The target was histidinol-phosphatase from Rhodobacterales.

Target sequence: MISVRDAVGPLYGLIDQPYIGERFEGGLGQSVVTGPQGTLPLGVRRPRPLAEAILFTTFPEVGTEAEGAAFRRVAAGARLVRYGTDCYAYALIAAGQIDLVIEAGLQAYDVQAPIAVIEAAGGLVTDWQGRPVLEGGQVLAAANRTVHAEAMALLNR

Starting minibinder sequence: GDDDLAKDPNFAVLRLYTVPIDDVDPDNRVLLKSTVVKAGEAATLSATIAKGDALIVRIKQGGDPIIIGVPNTTDDTKKTVIDPPSFPPKNN

Folding the sequences together gives this model.
Amino acid sequence: MISVRDAVGPLYGLIDQPYIGERFEGGLGQSVVTGPQGTLPLGVRRPRPLAEAILFTTFPEVGTEAEGAAFRRVAAGARLVRYGTDCYAYALIAAGQIDLVIEAGLQAYDVQAPIAVIEAAGGLVTDWQGRPVLEGGQVLAAANRTVHAEAMALLNR
Amino acid sequence: GDDDLAKDPNFAVLRLYTVPIDDVDPDNRVLLKSTVVKAGEAATLSATIAKGDALIVRIKQGGDPIIIGVPNTTDDTKKTVIDPPSFPPKNN
Repeated sequence: MISVRDAVGPLYGLIDQPYIGERFEGGLGQSVVTGPQGTLPLGVRRPRPLAEAILFTTFPEVGTEAEGAAFRRVAAGARLVRYGTDCYAYALIAAGQIDLVIEAGLQAYDVQAPIAVIEAAGGLVTDWQGRPVLEGGQVLAAANRTVHAEAMALLNR
Repeated sequence: GDDDLAKDPNFAVLRLYTVPIDDVDPDNRVLLKSTVVKAGEAATLSATIAKGDALIVRIKQGGDPIIIGVPNTTDDTKKTVIDPPSFPPKNN
């Protein structure tokens, strides 16, 4: 992942998937995925409720015990949960393939590119209280405000 | 040098330049910083650019360079932070 940011937040992000030759770019006038077959525009999945949502995270043990319990409340309401995709999960939101990524314990450099790429695709990335997450920590990335609000309510219950 | 290390995909060479926004001549760009990032290590660079200038970010890792232009048209000075490629550690 590559990112460029200013005092306000991320300006540009790049997520690279070398195994399949895909590159996702968001910001500074870019909103595209580039692969062996060419360049296509980014775009998030259209809105749907959590019960129809696809949720990704890197590891089943999400953060602390309390953070893991919060994640499992959302996971229990989702249509599908998958693990093990690293930063590529954020690119899948931007590509319109999944609805949610929930992680905890991330560093500042882990979130900059995902924020830029997802926002350029029409999604949003916040902490678990709906605030900017520029310094990392608890990350809630979503394709739309509907599924974001529902997931956030469960994370904080 | 650093260009030889960028041929190794375990390394990335990051160079930051400034150039006036209205000047596309590569001979007029000014090198601000150059660094090498090794796999498994994270590094963050910053540069401050004046209004009317652009920051050029050049990143080379084993292939063609990635070039990103960041114009500053509005602020008297703009601090820009670049997080170069992080290489996830290998599993196992």

All structures and binding outcomes described here are computational predictions, and none has been measured.

## Step 1: I59L and I68T

The starting design served as the baseline. It had no reliably modelled pose, so the contacts of its I59 (strand 4) and I68 (strand 5) were unknown. Carrying I59L and I68T, the predicted complex appeared less stable than the baseline. The pose remained uncertain, and the effects of the two swaps could not be separated.

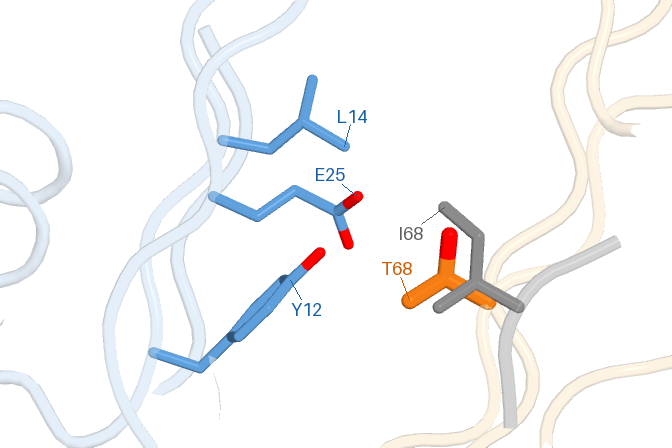
I68T near target Y12, L14 and E25, with the old binder laid onto the new pose, the old side chain gray, the new one orange and target residues blue. In every panel, a dashed line is a polar contact in that particular model; the discussion ignores those that don't recur across predictions.

## Step 2: I66E

I66E replaced a hydrophobic side chain on binder strand 5 with an acidic one. Predicted binding under this swap was impaired. No contacts could be assigned, but the position may need a large nonpolar group.

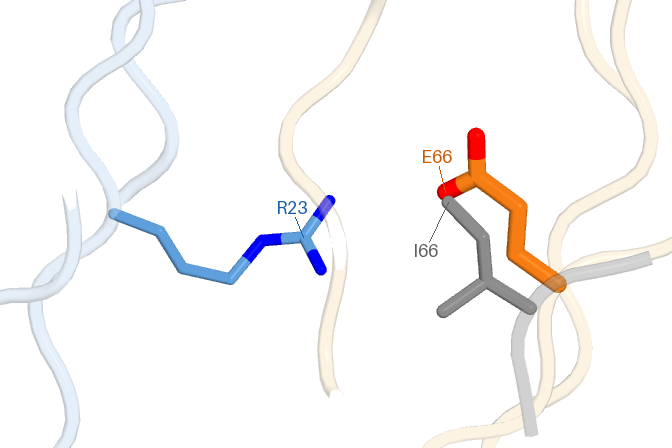
I66E near target R23, with the old binder laid onto the new pose.

## Step 3: I68V

I68V shortened a strand 5 side chain by one carbon while keeping its branching. The computed verdict was reduced binding. The binder's placement was still unclear, although the result suggested that isoleucine's full length mattered.

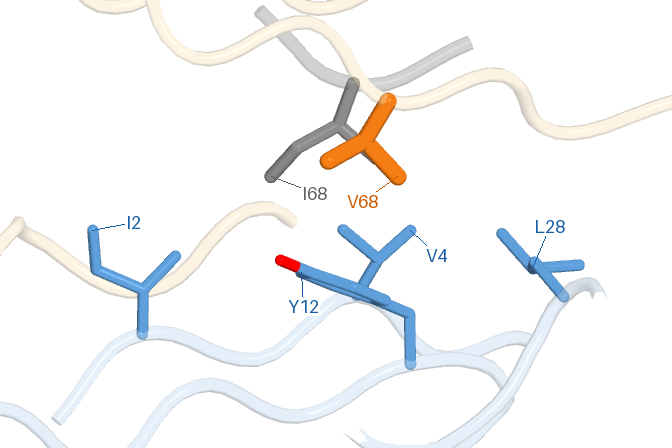
I68V with target I2, V4, Y12 and L28.

## Step 4: I59F and I68V

I68V was paired with I59F, which put an aromatic ring on strand 4. Upon these swaps, the complex was predicted to form less readily, and no dependable pose emerged. Since I68V had lost ground alone, phenylalanine could only be said not to have rescued it.

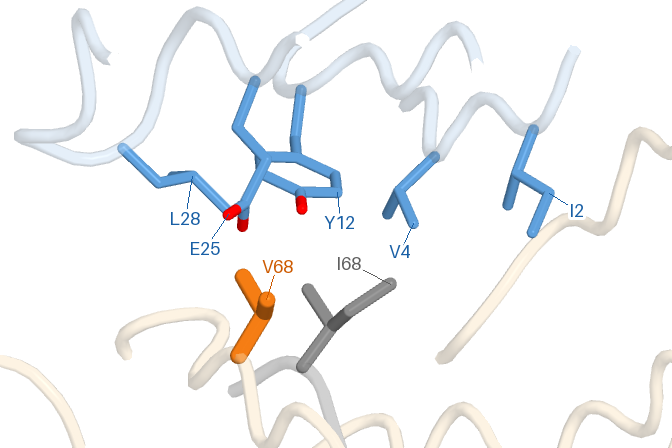
I68V with target I2, V4, Y12, E25 and L28.

## Step 5: I59P and I68V

Here I68V came with a proline in strand 4. Applied to the baseline, the pair disfavored modelled binding. Contacts were unresolved. Proline lacks the amide hydrogen used in strand pairing, which may have added to the cost of I68V.

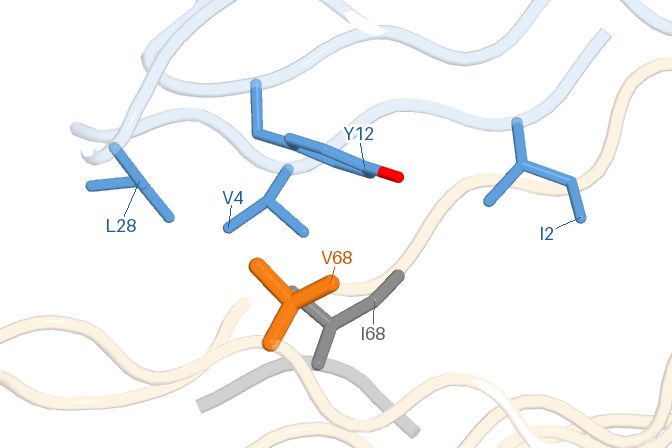
I68V among target I2, V4, Y12 and L28.

## Step 6: I66W and V70E

I66W added bulk to strand 5, and V70E added a negative charge. The variant's predicted affinity probably sank below the baseline. With no trustworthy pose, crowding by tryptophan could not be distinguished from a poorly placed glutamate.

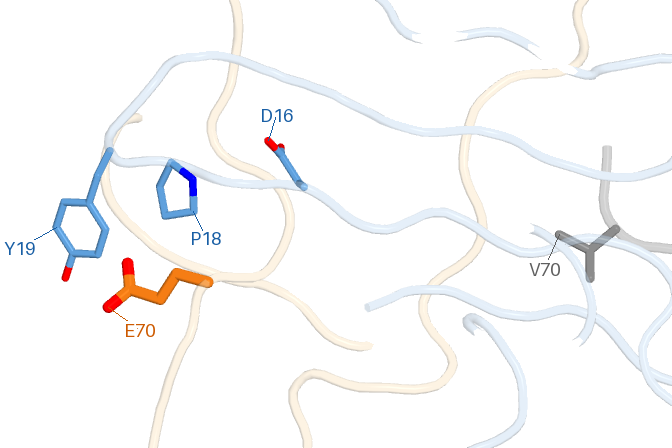
V70E near target D16, P18 and Y19, with the old binder superimposed on the new pose.

## Step 7: I68S

I68S made this strand 5 position small and polar. Carrying it, the modelled complex appeared less stable than the baseline. Its geometry was uncertain, but a loss of nonpolar surface would also fit the valine and threonine results.

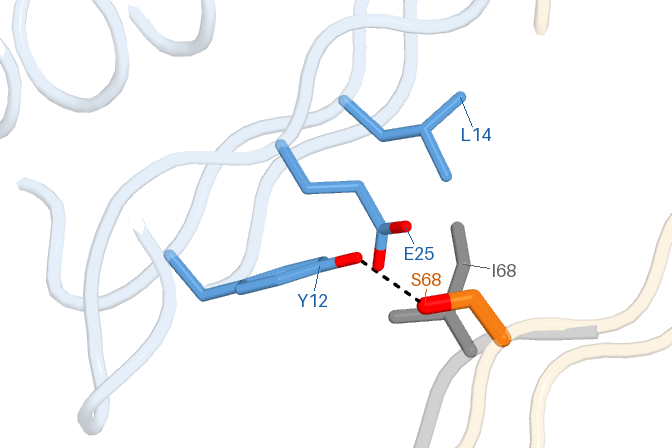
I68S near target Y12, L14 and E25, with the old binder laid onto the new pose.

## Step 8: A42Y and I66V

A42Y enlarged a binder loop residue, while I66V trimmed one on strand 5. Binding under the pair was predicted to be impaired. There were no reliable contacts to show which swap was responsible.

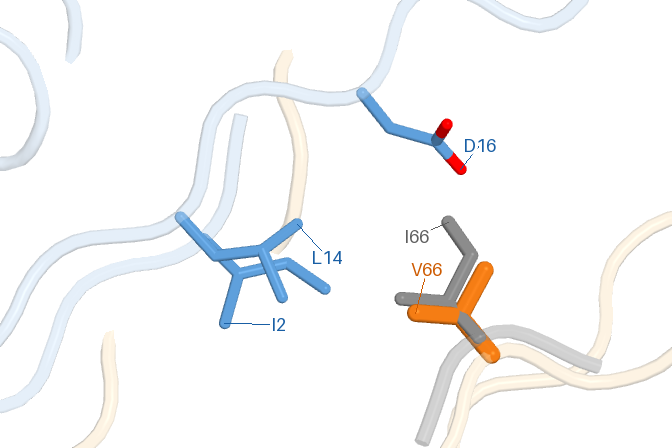
I66V near target I2, L14 and D16, with the old binder superimposed on the new pose.

## Step 9: I68P

I68P placed proline within strand 5. The computed verdict was reduced binding. The pose stayed unsettled; proline may have both removed useful nonpolar surface and distorted the strand.

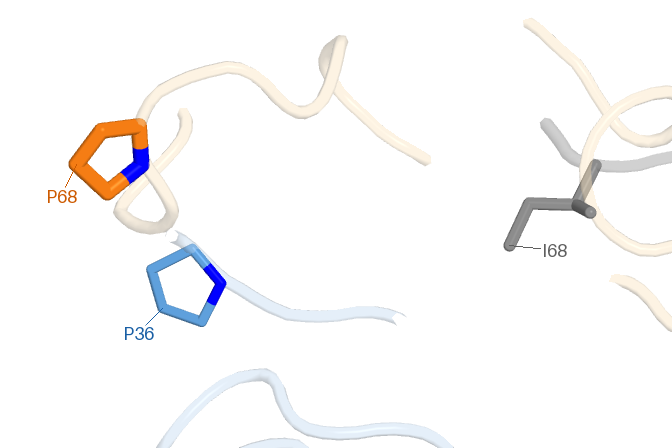
I68P near target P36, with the old binder laid onto the new pose.

## Step 10: K78G

K78G removed a lysine side chain, whose contacts were unknown, from binder strand 6. Upon this swap, the complex was predicted to form about as readily, and the baseline was kept. G78 made no consistent contact with the target, suggesting that the position contributed little.

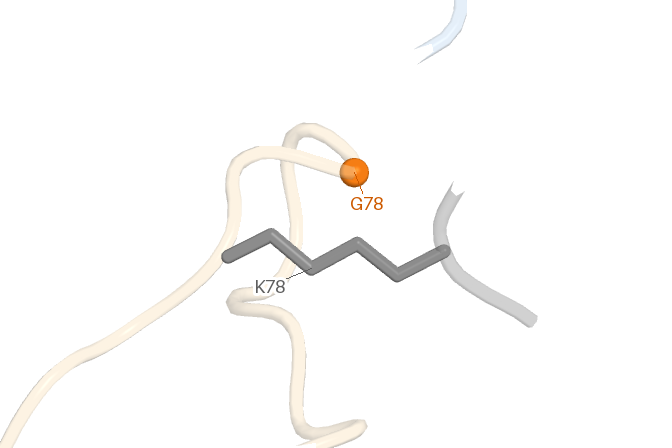
K78G, with the old binder laid onto the new pose and no target residue close enough to draw.

## Step 11: I66A

I66A cut a strand 5 isoleucine back to a methyl side chain. Applied to the baseline, it disfavored predicted binding. No contacts could be trusted, but as with glutamate, lost hydrophobic packing was a plausible cause.

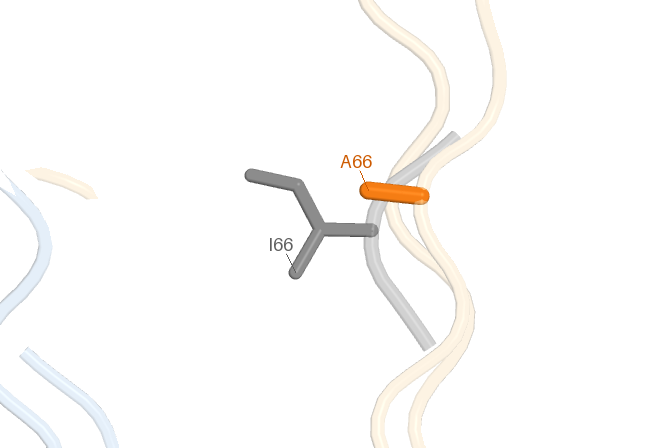
I66A, with the old binder superimposed on the new pose and no target residue near enough to show.

## Step 12: I59V and G69R

I59V shortened a strand 4 side chain, and G69R replaced a strand 5 glycine with arginine. Neither old residue had assignable contacts. The variant's predicted affinity rose far above that of the starting design, and it became the baseline.

The binder now took a well-defined pose, with V59 resting against target I2 and R69 only grazing target L28. Valine may have fitted better against I2, or replacing the flexible glycine may have steadied strand 5. Neither swap was tried alone, so the gain belonged to the pair.

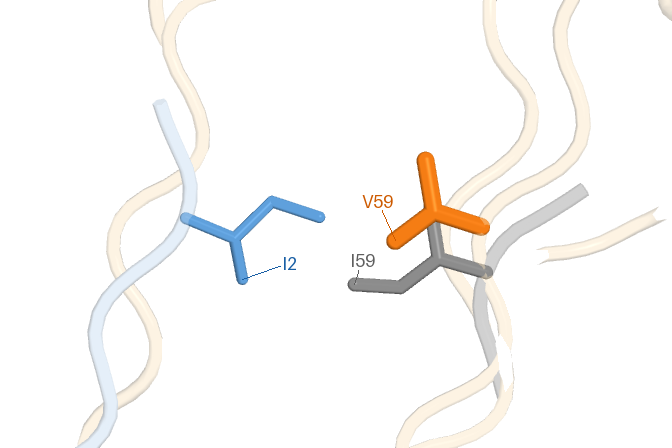
I59V with target I2.

## Step 13: K79Y

K79Y replaced a strand 6 lysine that lay against target L11. Carrying this swap, the predicted complex appeared more stable, and Y79 joined the baseline.

The tyrosine kept the L11 contact and also reached target V4. Its broad ring probably covered these nonpolar residues better than a flexible, charged lysine could. Elsewhere, binder I66 met target L14, binder F87 met target P18, and binder I68 took over from V70 against target V4.

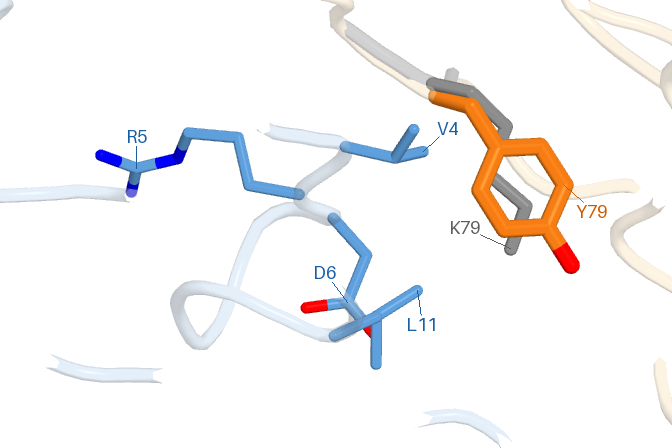
K79Y with target V4, R5, D6 and L11.

## Step 14: P85V

P85V changed a binder loop proline that touched target Y109. Predicted binding under the swap was roughly preserved, and the baseline stayed as it was.

V85 had no persistent target contact. Binder I82 lost target R5, and binder F87 lost target P18. Meanwhile, binder I68 shifted from target V4 to I2, and binder V70 returned to V4. These changes may have offset one another.

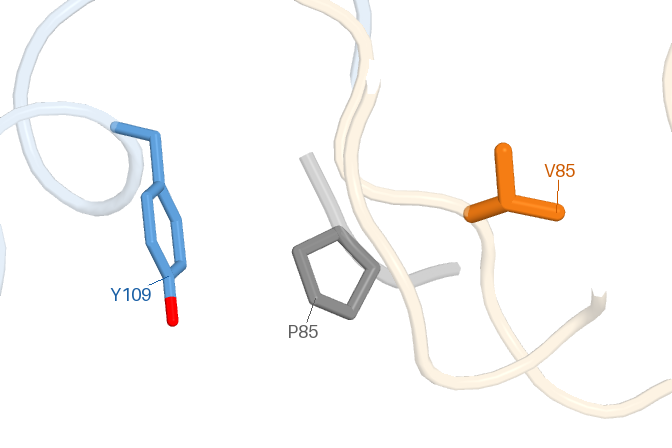
P85V with target Y109.

## Step 15: I68W and I82H

I68W enlarged a strand 5 residue that sat against target V4 and Y12. I82H changed a strand 6 residue that touched target R5, Y109 and Q112 and shared a backbone hydrogen bond with target S3. The computed verdict was greatly reduced binding.

The binder no longer had a dependable pose. Tryptophan may have been too large for its site, or histidine too polar to replace isoleucine, but the two effects were not separated.

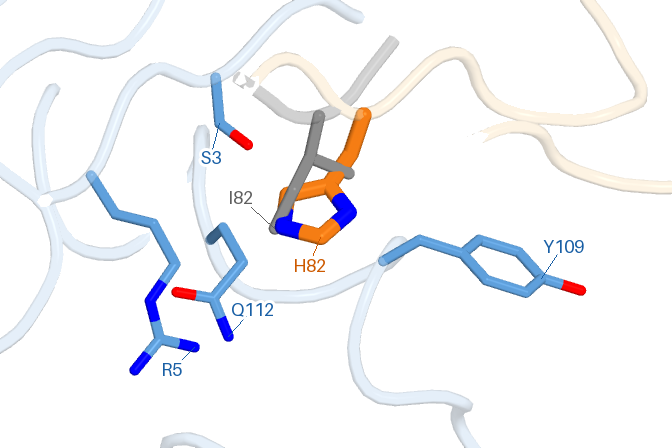
I82H with target S3, R5, Y109 and Q112.

## Step 16: D83P

D83P replaced a strand 6 aspartate that only brushed target M1 and I2. Upon this swap, the complex was predicted to form far less readily.

P83 kept a faint contact with M1, and binder I68 lost target V4. These small changes hardly explained so large a drop. Proline may have strained the backbone beside binder I82, where the binder and target strands paired.

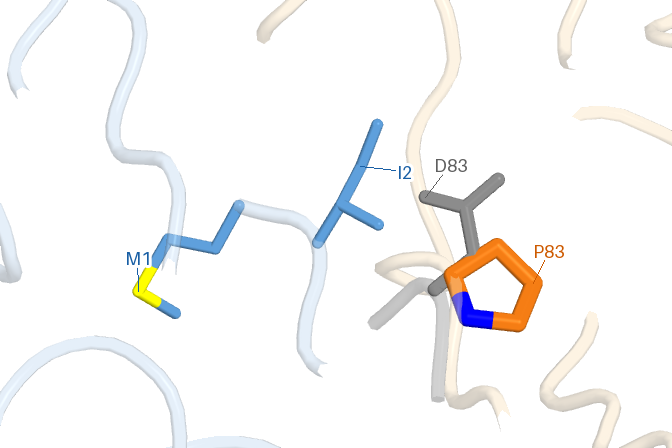
D83P with target M1 and I2.

## Step 17: P84K

P84K replaced a strand 6 proline that lay against target M1 and Y109. Applied to the baseline, it strongly favored predicted binding and was carried forward.

K84 still touched Y109, and it formed a backbone hydrogen bond with M1 and a salt bridge with target D110. Lysine probably helped in two ways: its backbone could extend the strand pairing, and its positive tip complemented the aspartate. Binder S86 also gained a hydrogen bond to target D16 and contact with P18. Binder I82 traded target R5 and Q112 for A108, while binder I68 left target V4.

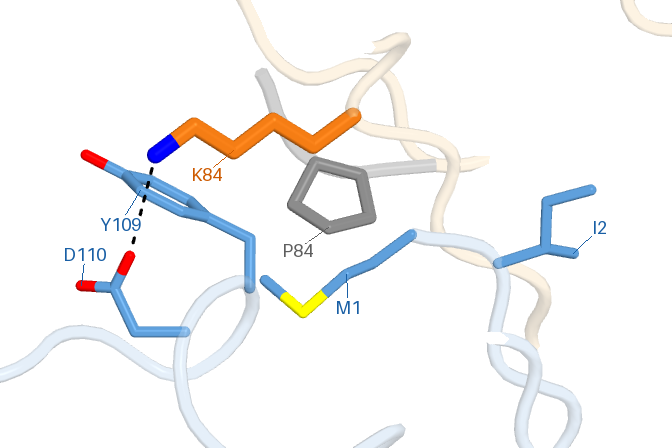
P84K with target M1, I2, Y109 and D110.

## Step 18: Q61R and D83A

Q61R changed a binder loop residue with no lasting target contact, and D83A removed the strand 6 carboxylate near target M1 and I2. The variant's predicted affinity probably sank below the baseline, which was retained.

R61 found no steady partner, and A83 brushed the same residues as aspartate had. The hydrogen bond between binder S86 and target D16 disappeared. With D83P, this hinted at an indirect role for the aspartate, although Q61R could also have been responsible.

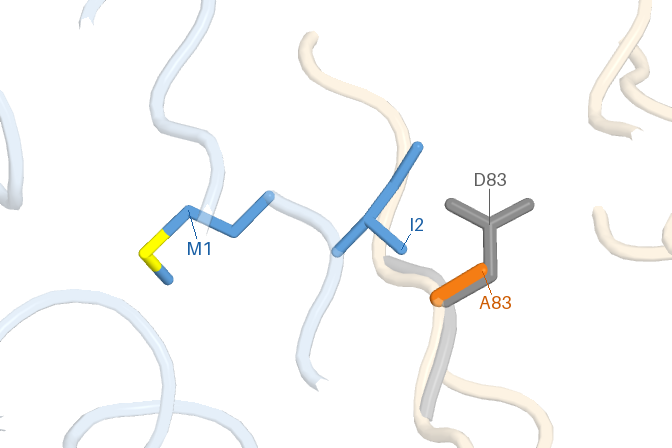
D83A with target M1 and I2.

## What the target wants from a binder

The best design carried I59V, G69R, K79Y and P84K, and was predicted to bind far better than the start.

Final sequence: GDDDLAKDPNFAVLRLYTVPIDDVDPDNRVLLKSTVVKAGEAATLSATIAKGDALIVRVKQGGDPIIIRVPNTTDDTKYTVIDKPSFPPKNN

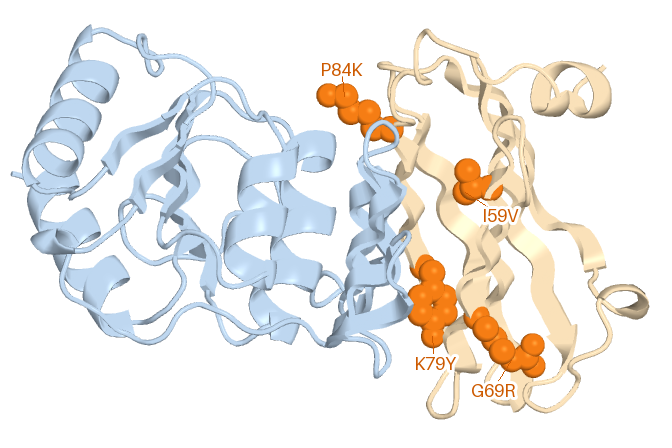
The whole final complex, with the target pale blue, the binder pale orange and side chains that differ from the start as orange spheres.

The predictions favored a binder whose strand 6 paired with the target's N-terminal strand, through backbone hydrogen bonds from binder T80, I82 and K84 to target R5, S3 and M1, respectively. Along that strand, they favored an aromatic ring at 79 over target V4 and L11, and a long, positive side chain at 84 beside target Y109 and D110. Branched nonpolar residues lay between them, with binder V81 on target V4 and binder I82 on target A108 and Y109.

Medium-sized hydrophobic side chains extended the modelled interface: binder V59 met target I2, binder I66 met target I2, L14 and R23, binder I68 met target Y12, and binder V70 met target L28. From the binder's loops, A42 touched target Y109, while S86, P89 and K90 engaged the target loop bearing D16, P18 and Y19.

The predictions argued for keeping isoleucine at 66 and 68 and aspartate at 83, since every variant altered there fared worse, and for avoiding proline at strand positions 68, 83 and 84. Positions 78 and 85 tolerated the swaps tried.